Client: What does the starting design look like, and how does it sit?

Consultant: It is a 73-residue minibinder against a macro domain-containing protein from Bacillaceae. All structures and outcomes here are computed, with no experimental measurements behind them.

Target: MIKIVEGNILNTDKNIIGHQVNCIGVMGAGLAKQIKNKYPIAFEQYKGLVDSHIEKRKLLGKHQIVIVDKNKYVSNLFGQESIGTQKQQTDYLALSESLNRLSSMAKSLNLSVALPHGIGCGLAGGDWEIVYDLIDSAFKDYEVTLVKFIQ

Starting binder: MKEDDKKNPTEDEVIQLYMNILIDRGPGKEKFDKGMKLLKVFLEKNSEEELSKKTAKEIKEMLESKLDKYLKN

Predicted complex (target, then binder):
């Protein structure tokens, strides 16, 4: 079940801050850059995973959780293989699978979840109507809060 | 916090250890929920006091062994 609030997701009281990441190992813009700046360990763990012996494309659909503070986690959702604005980078099947893994983990452990409103849709080029439906499906039986940025 | 091989991982650290295992060795979509149930049962049966007597490496090995048995089914 989706709830929408306004604010800055980095100030959420939810246990988990989710965001879409690529399989190249870059948090260079938007929310991903802000997460890297506020929670360097979230990037370090993500970069380490990408640089490991795992074939990078096989990270599509995966979900990595990183402890960033007491009762606070960053969830790296591998919803795109590459980067760039010349074409859509968001892989809807991968994003759906990563959201399902996040929802399953959060529900099992009773952890609250915040996602950015418009996840996967800015620079990565996803269609919000589609992505909203993926989120609604993944969180059918468990609450998720979408945080819509206001200045 | 202590070094990576510290003896007293928190519950959050155990969760992260298991989720990292599931990235590399996790079941497909339908079995993922069963993998989460395995972690939940593990946390219920192994109190914070019992886990505090083990290193993070020992806990990781316990969880890997349990997951391996699960995946053989």
């Amino acid at each position: 079940m989706i709830k929408i609030v306004e604010g800055n997701i980095l100030n959420t009281d939810k246990n988990i801050i989710g965001h879409q990441v690529n399989c190249i190992g870059v948090m260079g813009a938007g929310l991903a850059k802000q997460i890297k700046n506020k929670y360097p360990i979230a990037f370090e763990q993500y970069k380490g995973l990408v640089d490991s012996h795992i074939e990078k494309r096989k990270l599509l659909g995966k979900h990595q959780i990183v402890i960033v503070d007491k009762n606070k986690y960053v969830s790296n959702l591998f919803g795109q293989e590459s980067i760039g604005t010349q074409k859509q980078q968001t892989d809807y099947l991968a994003l759906s699978e990563s959201l399902n893994r996040l929802s399953s983990m959060a529900k099992s452990l009773n952890l609250s979840v915040a996602l950015p409103h418009g996840i996967g849709c800015g620079l990565a080029g996803g269609d919000w109507e589609i992505v909203y439906d993926l989120i609604d499906s993944a969180f059918k039986d468990y609450e998720v809060t979408l945080v819509k940025f206001i200045q | 916090m202590k070094e990576d091989d510290k003896k007293n991982p928190t519950e959050d650290e155990v969760i992260q250890l298991y989720m990292n295992i599931l990235i590399d060795r996790g079941p497909g979509k339908e079995k993922f929920d069963k993998g989460m149930k395995l972690l939940k049962v593990f946390l219920e049966k192994n109190s914070e006091e019992e886990l505090s007597k083990k290193t993070a490496k020992e806990i990781k090995e316990m969880l890997e062994s349990k997951l391996d048995k699960y995946l053989k089914n």

The binder's first helix lies along a target strand. Its D12, E13 and Q16 gather around target I67, while M19 rests on target I65 and M105, and I23 on target L49 and Q64. From the second helix, F32, D33, M36 and L39 meet the target helix that includes R101, S104 and L109. Binder I15 also touches that L109.

Client: What does M19->G/N20->R/K29->L do to the binder?

Consultant: It scores far below the start, with no reliable pose. Glycine removes the side chain that covers target I65 and M105 and tends to loosen a helix, whereas N20 and K29 only graze the target. That makes M19->G a suspect, though the swaps are not separated.

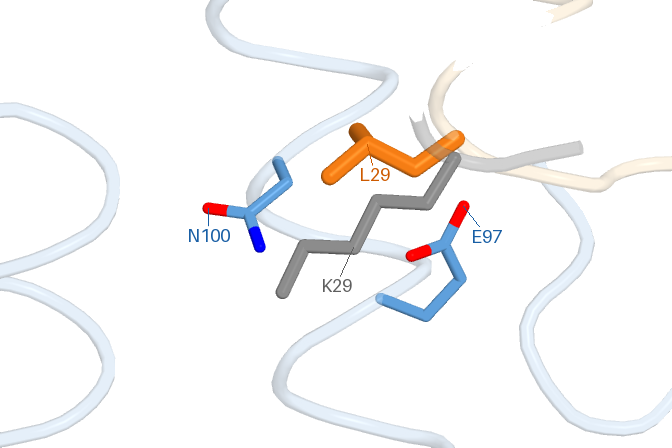
K29->L, laid onto the earlier pose, is shown near target E97 and N100, with the old side chain gray, the new one orange and target residues blue. Each close-up shows one of several predicted models, with close polar atoms joined by dashes; only those that persist from model to model count as bonds in the text.

Client: And I23->D?

Consultant: This variant scores above the start and becomes the current lead. Isoleucine lies against target L49 and Q64. Aspartate instead forms salt bridges with target K62 and R101 and hydrogen-bonds to the backbone of H63, while its own backbone bonds to K62. Those basic neighbors plausibly reward a negative charge. Binder M36 also picks up target S104.

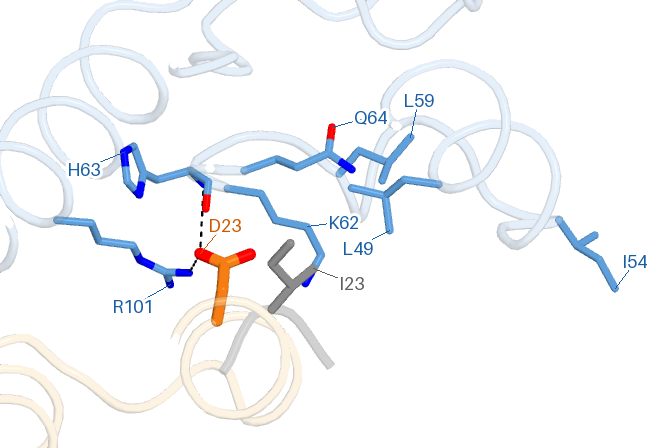
I23->D is shown with target L49, K62, H63, Q64 and R101.

Client: How does D12->A/I15->P/K29->Q fare?

Consultant: Far below the current lead, and its placement is uncertain. Alanine cannot make D12's hydrogen bond to target Y73. Proline replaces a side chain resting on target L109 and probably distorts the first helix. Either could matter more than K29, which has no lasting contact.

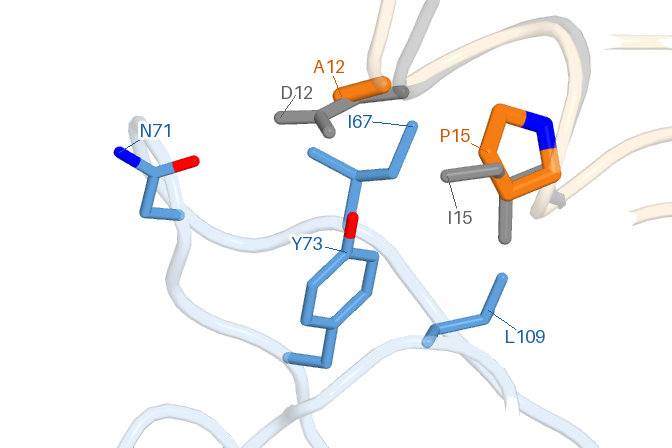
D12->A/I15->P, laid onto the earlier pose, is shown with target I67, N71, Y73 and L109.

Client: What about D23->E/F32->W/M36->S?

Consultant: It scores below the current lead. The longer E23 keeps its charge but engages only target H63, losing the salt bridges. W32 shifts from target R101 and S104 to M105 and L109, and little S36 only brushes L109, leaving methionine's patch mostly uncovered. Any of these changes could contribute.

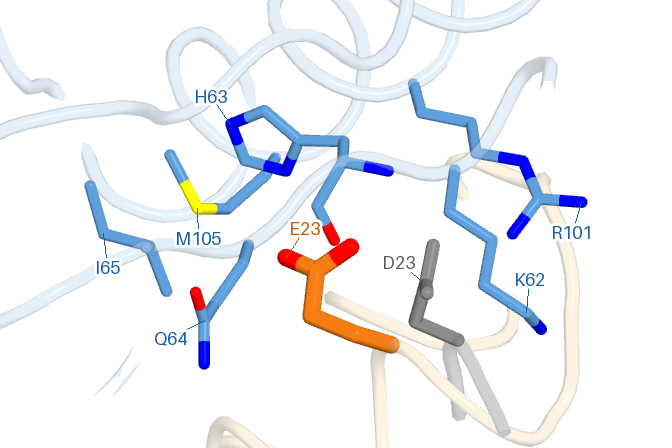
D23->E is shown with target K62, H63, Q64 and R101.

Client: What happens with M19->W alone?

Consultant: The variant lands far below the current lead, without a dependable pose. Methionine is slim and flexible where it meets target I65 and M105. A broad, rigid ring probably cannot fit there, hydrophobic though it is.

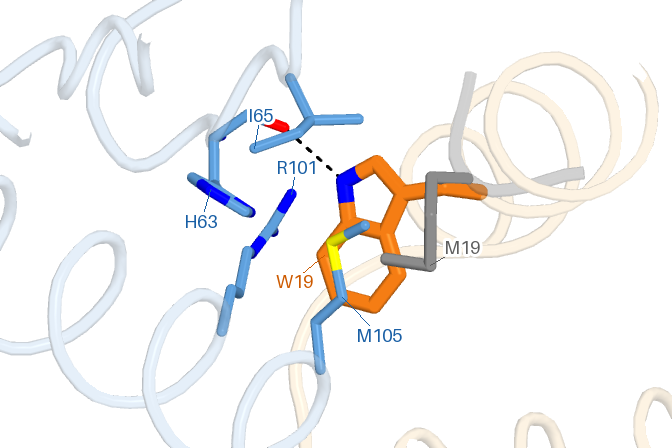
M19->W is shown with target H63, I65, R101 and M105.

Client: How about D12->N/D23->P/K40->R?

Consultant: That scores far below the current lead and has no settled position on the target. Proline cannot form D23's salt bridges and may strain the helix. N12 removes a charge beside target Y73, and R40 replaces a lysine that only skims target S108. Their separate effects are unknown.

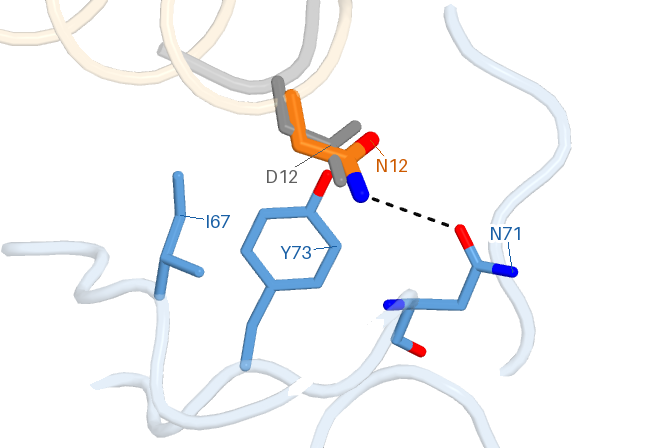
D12->N is shown with target I67, N71 and Y73.

Client: Where does I15->V/F32->L/K40->W come out?

Consultant: Far below the current lead, with no trustworthy pose. Valine shortens the side chain touching target L109, leucine removes the ring lying on target R101 and S104, and tryptophan adds bulk near target S108. Thinner packing or crowding could be responsible.

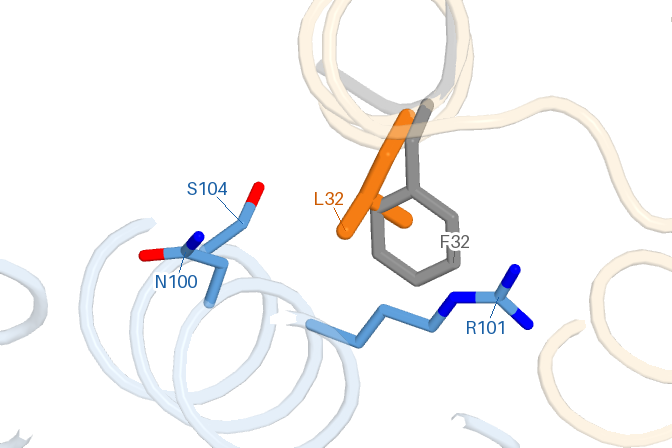
F32->L, laid onto the earlier pose, is shown with target N100, R101 and S104.

Client: And D12->A/D24->E/M36->Q?

Consultant: This one scores far below the current lead, and its docking is unresolved. Glutamine puts a polar amide where methionine covers target S104, M105, S108 and L109, a largely nonpolar patch. Alanine also forfeits the side-chain bond to target Y73, so the cause is ambiguous. D24 has only a glancing contact with target K62.

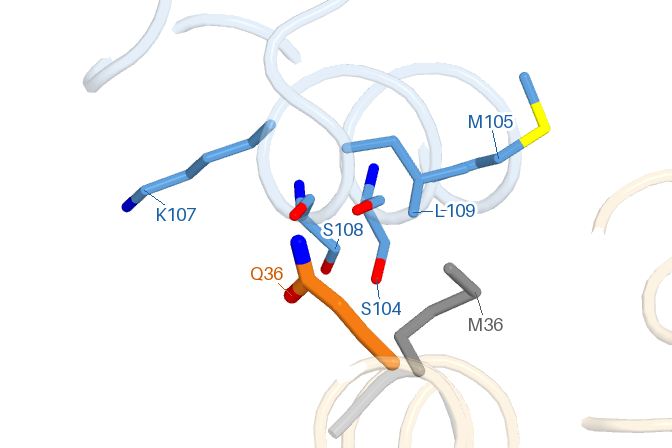
M36->Q, laid onto the earlier pose, is shown with target S104, M105, S108 and L109.

Client: What does M36->H do by itself?

Consultant: It drops far below the current lead and yields no convincing pose. Here position 36 is isolated. A stiff, polar ring seems a poor substitute for a flexible hydrophobic chain that can spread over target M105 and L109.

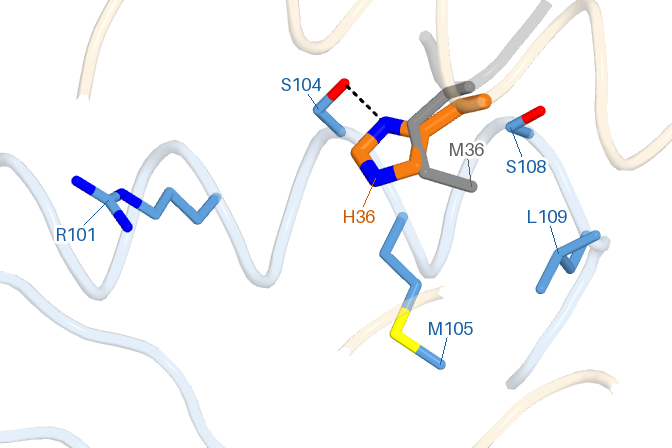
M36->H is shown with target S104, M105, S108 and L109.

Client: How does D12->N/F32->M/L43->F compare?

Consultant: It scores below the current lead, with an uncertain pose. N12 neutralizes the residue beside target Y73, M32 gives up the flat ring against target R101, and F43 enlarges a residue that hardly reaches target L109. No single swap can be blamed.

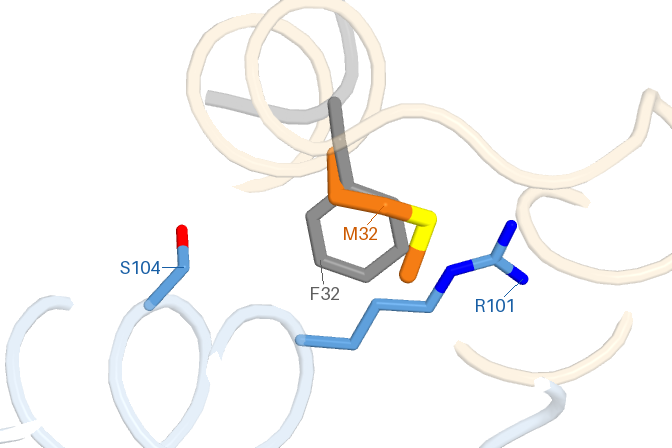
F32->M, laid onto the earlier pose, is shown with target R101 and S104.

Client: What about D12->M?

Consultant: The variant falls below the current lead and is not placed reliably. Aspartate touches target I67 and hydrogen-bonds to Y73. Methionine could offer those neighbors more nonpolar surface, but in this background that apparently does not make up for what aspartate provides.

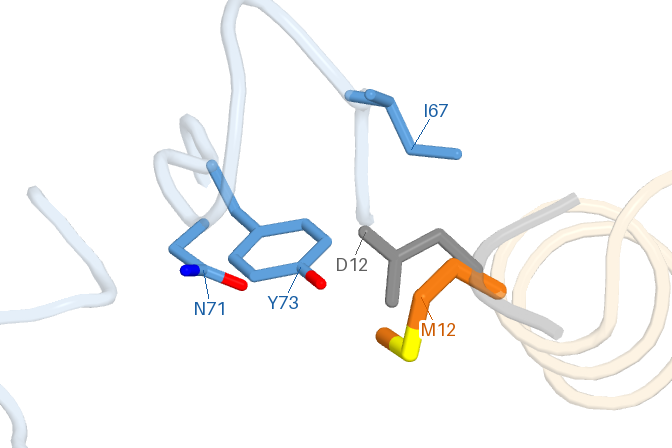
D12->M is shown with target I67, N71 and Y73.

Client: And D12->M/Q16->E/K69->E?

Consultant: It scores above the current lead and takes its place, so all three swaps carry forward. M12 keeps contact with target I67 and Y73 and extends to the loop at K70 and N71. E16 does what glutamine does, touching target I65 and I67 and bonding to the I67 backbone. Binder position 69, in the fourth helix, makes no stable contact either way.

Since D12->M alone scores below the same predecessor, one or both glutamates must matter. Added negative charge may suit the nearby target lysines, but the contacts do not establish that.

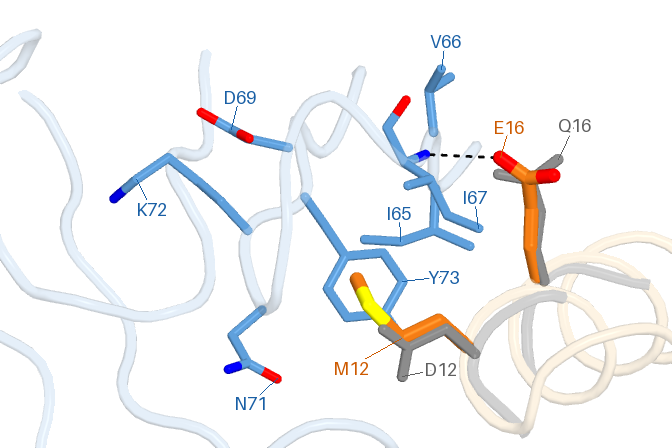
D12->M/Q16->E is shown with target I65, I67, N71 and Y73.

Client: What comes of E13->D/D23->H/D33->E?

Consultant: It scores far below the current lead, with no clear pose. Histidine removes the acid that pairs with target K62 and R101. The other swaps keep their charge but alter reach, shortening the residue on target I67 and lengthening the one bonded to target S104. The loss could come from any of them.

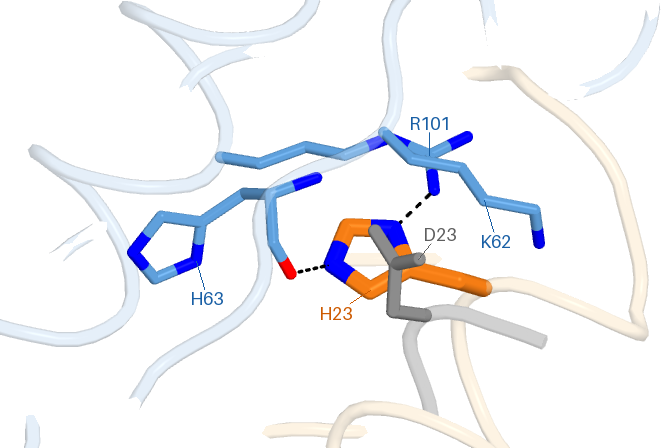
D23->H is shown with target K62, H63 and R101.

Client: How does D23->M/K29->L/F32->Y do?

Consultant: Above the current lead, which it replaces with all three swaps kept. M23 gives up the salt bridges but lies against target L49, K62 and Q64, and its backbone bonds to K62. L29 settles on target N100 and R101, where lysine has no persistent contact. Y32 preserves the ring on target R101 and S104 and adds a hydrogen bond to H63, as its hydroxyl allows.

Elsewhere, binder P27 gains a backbone bond to target R101, M12 reaches target K72, and E16 loses target I65. The credit cannot be divided, but position 23 evidently does not require a charge in this setting.

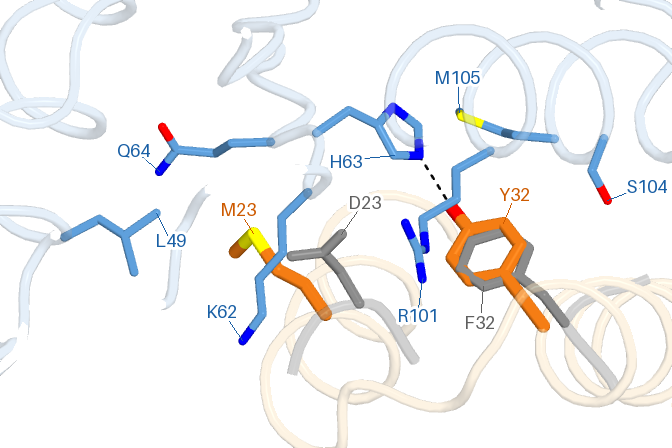
D23->M/F32->Y is shown with target L49, K62, H63, Q64, R101 and S104.

Client: What about I15->M?

Consultant: The variant scores far below the current lead. Methionine keeps target L109 and adds Y73, and binder K40 gains target S108. However, binder M12 loses target K72, E13 loses target I67, and M36 loses target S104. The longer side chain may nudge both helices out of place, although these small shifts do not fully explain so large a drop.

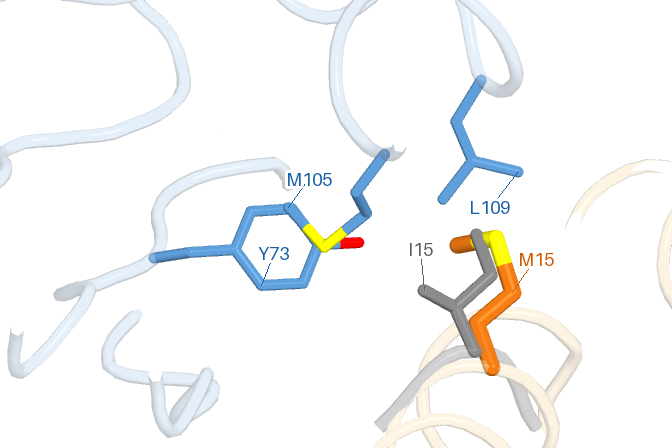
I15->M is shown with target Y73, M105 and L109.

Client: And P27->V/M36->A/L38->M?

Consultant: It scores below the current lead. V27, in the loop, retains the backbone bond to target R101, and position 38 stays off the interface. A36 only grazes the patch methionine covers, and binder D33 loses its bond to target S104, though I15 gains target Y73. Lost packing at 36 is the likeliest cause, but it is not isolated.

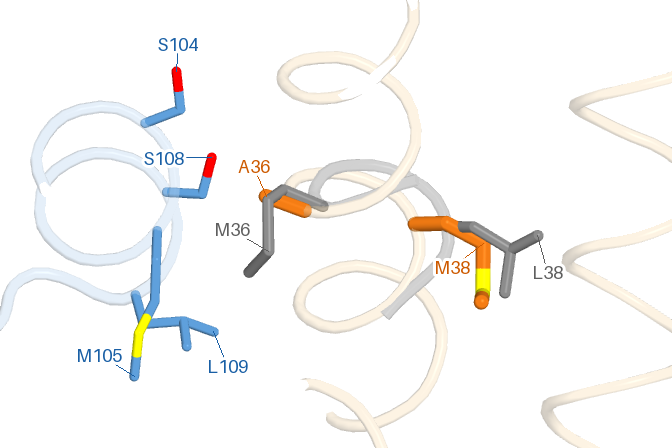
M36->A/L38->M is shown with target S104, M105, S108 and L109.

Client: Which design is best overall?

Consultant: The one carrying D12->M/Q16->E/I23->M/K29->L/F32->Y/K69->E relative to the start. It scores far above the starting design, and its predicted interface is confident.

Final binder: MKEDDKKNPTEMEVIELYMNILMDRGPGLEKYDKGMKLLKVFLEKNSEEELSKKTAKEIKEMLESKLDEYLKN

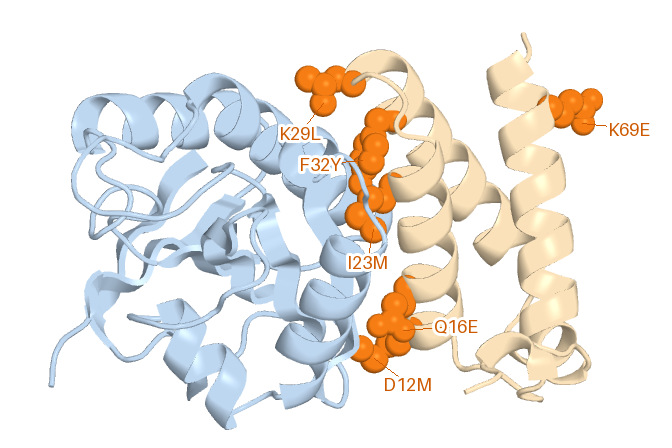
The whole final complex is shown with the target pale blue, the binder pale orange and side chains that differ from the start as orange spheres.

Client: So what does this target want from a binder?

Consultant: The predictions favor a closely fitted hydrophobic center: binder I15 on target L109, M19 on target I65 and M105, and M36 across target M105 and L109, with L39 alongside. They disfavor a longer chain at 15, a bulky ring at 19 and a polar ring at 36. Variants with small residues at 19 or 36, or proline in the first helix, also score below their leads, though always with other swaps present.

Around that center, the predictions favor tyrosine at binder position 32, lying on target R101 and bonding to H63, together with leucine at 29 and methionine at 23. Aspartate is also favored over the starting isoleucine at 23, and both replacements engage target K62. The best design keeps hydrogen bonds from binder 16 to the target I67 backbone and from D33 to target S104. Methionine at binder position 12 is favored only in company with E16 and E69, so avoid transferring it alone.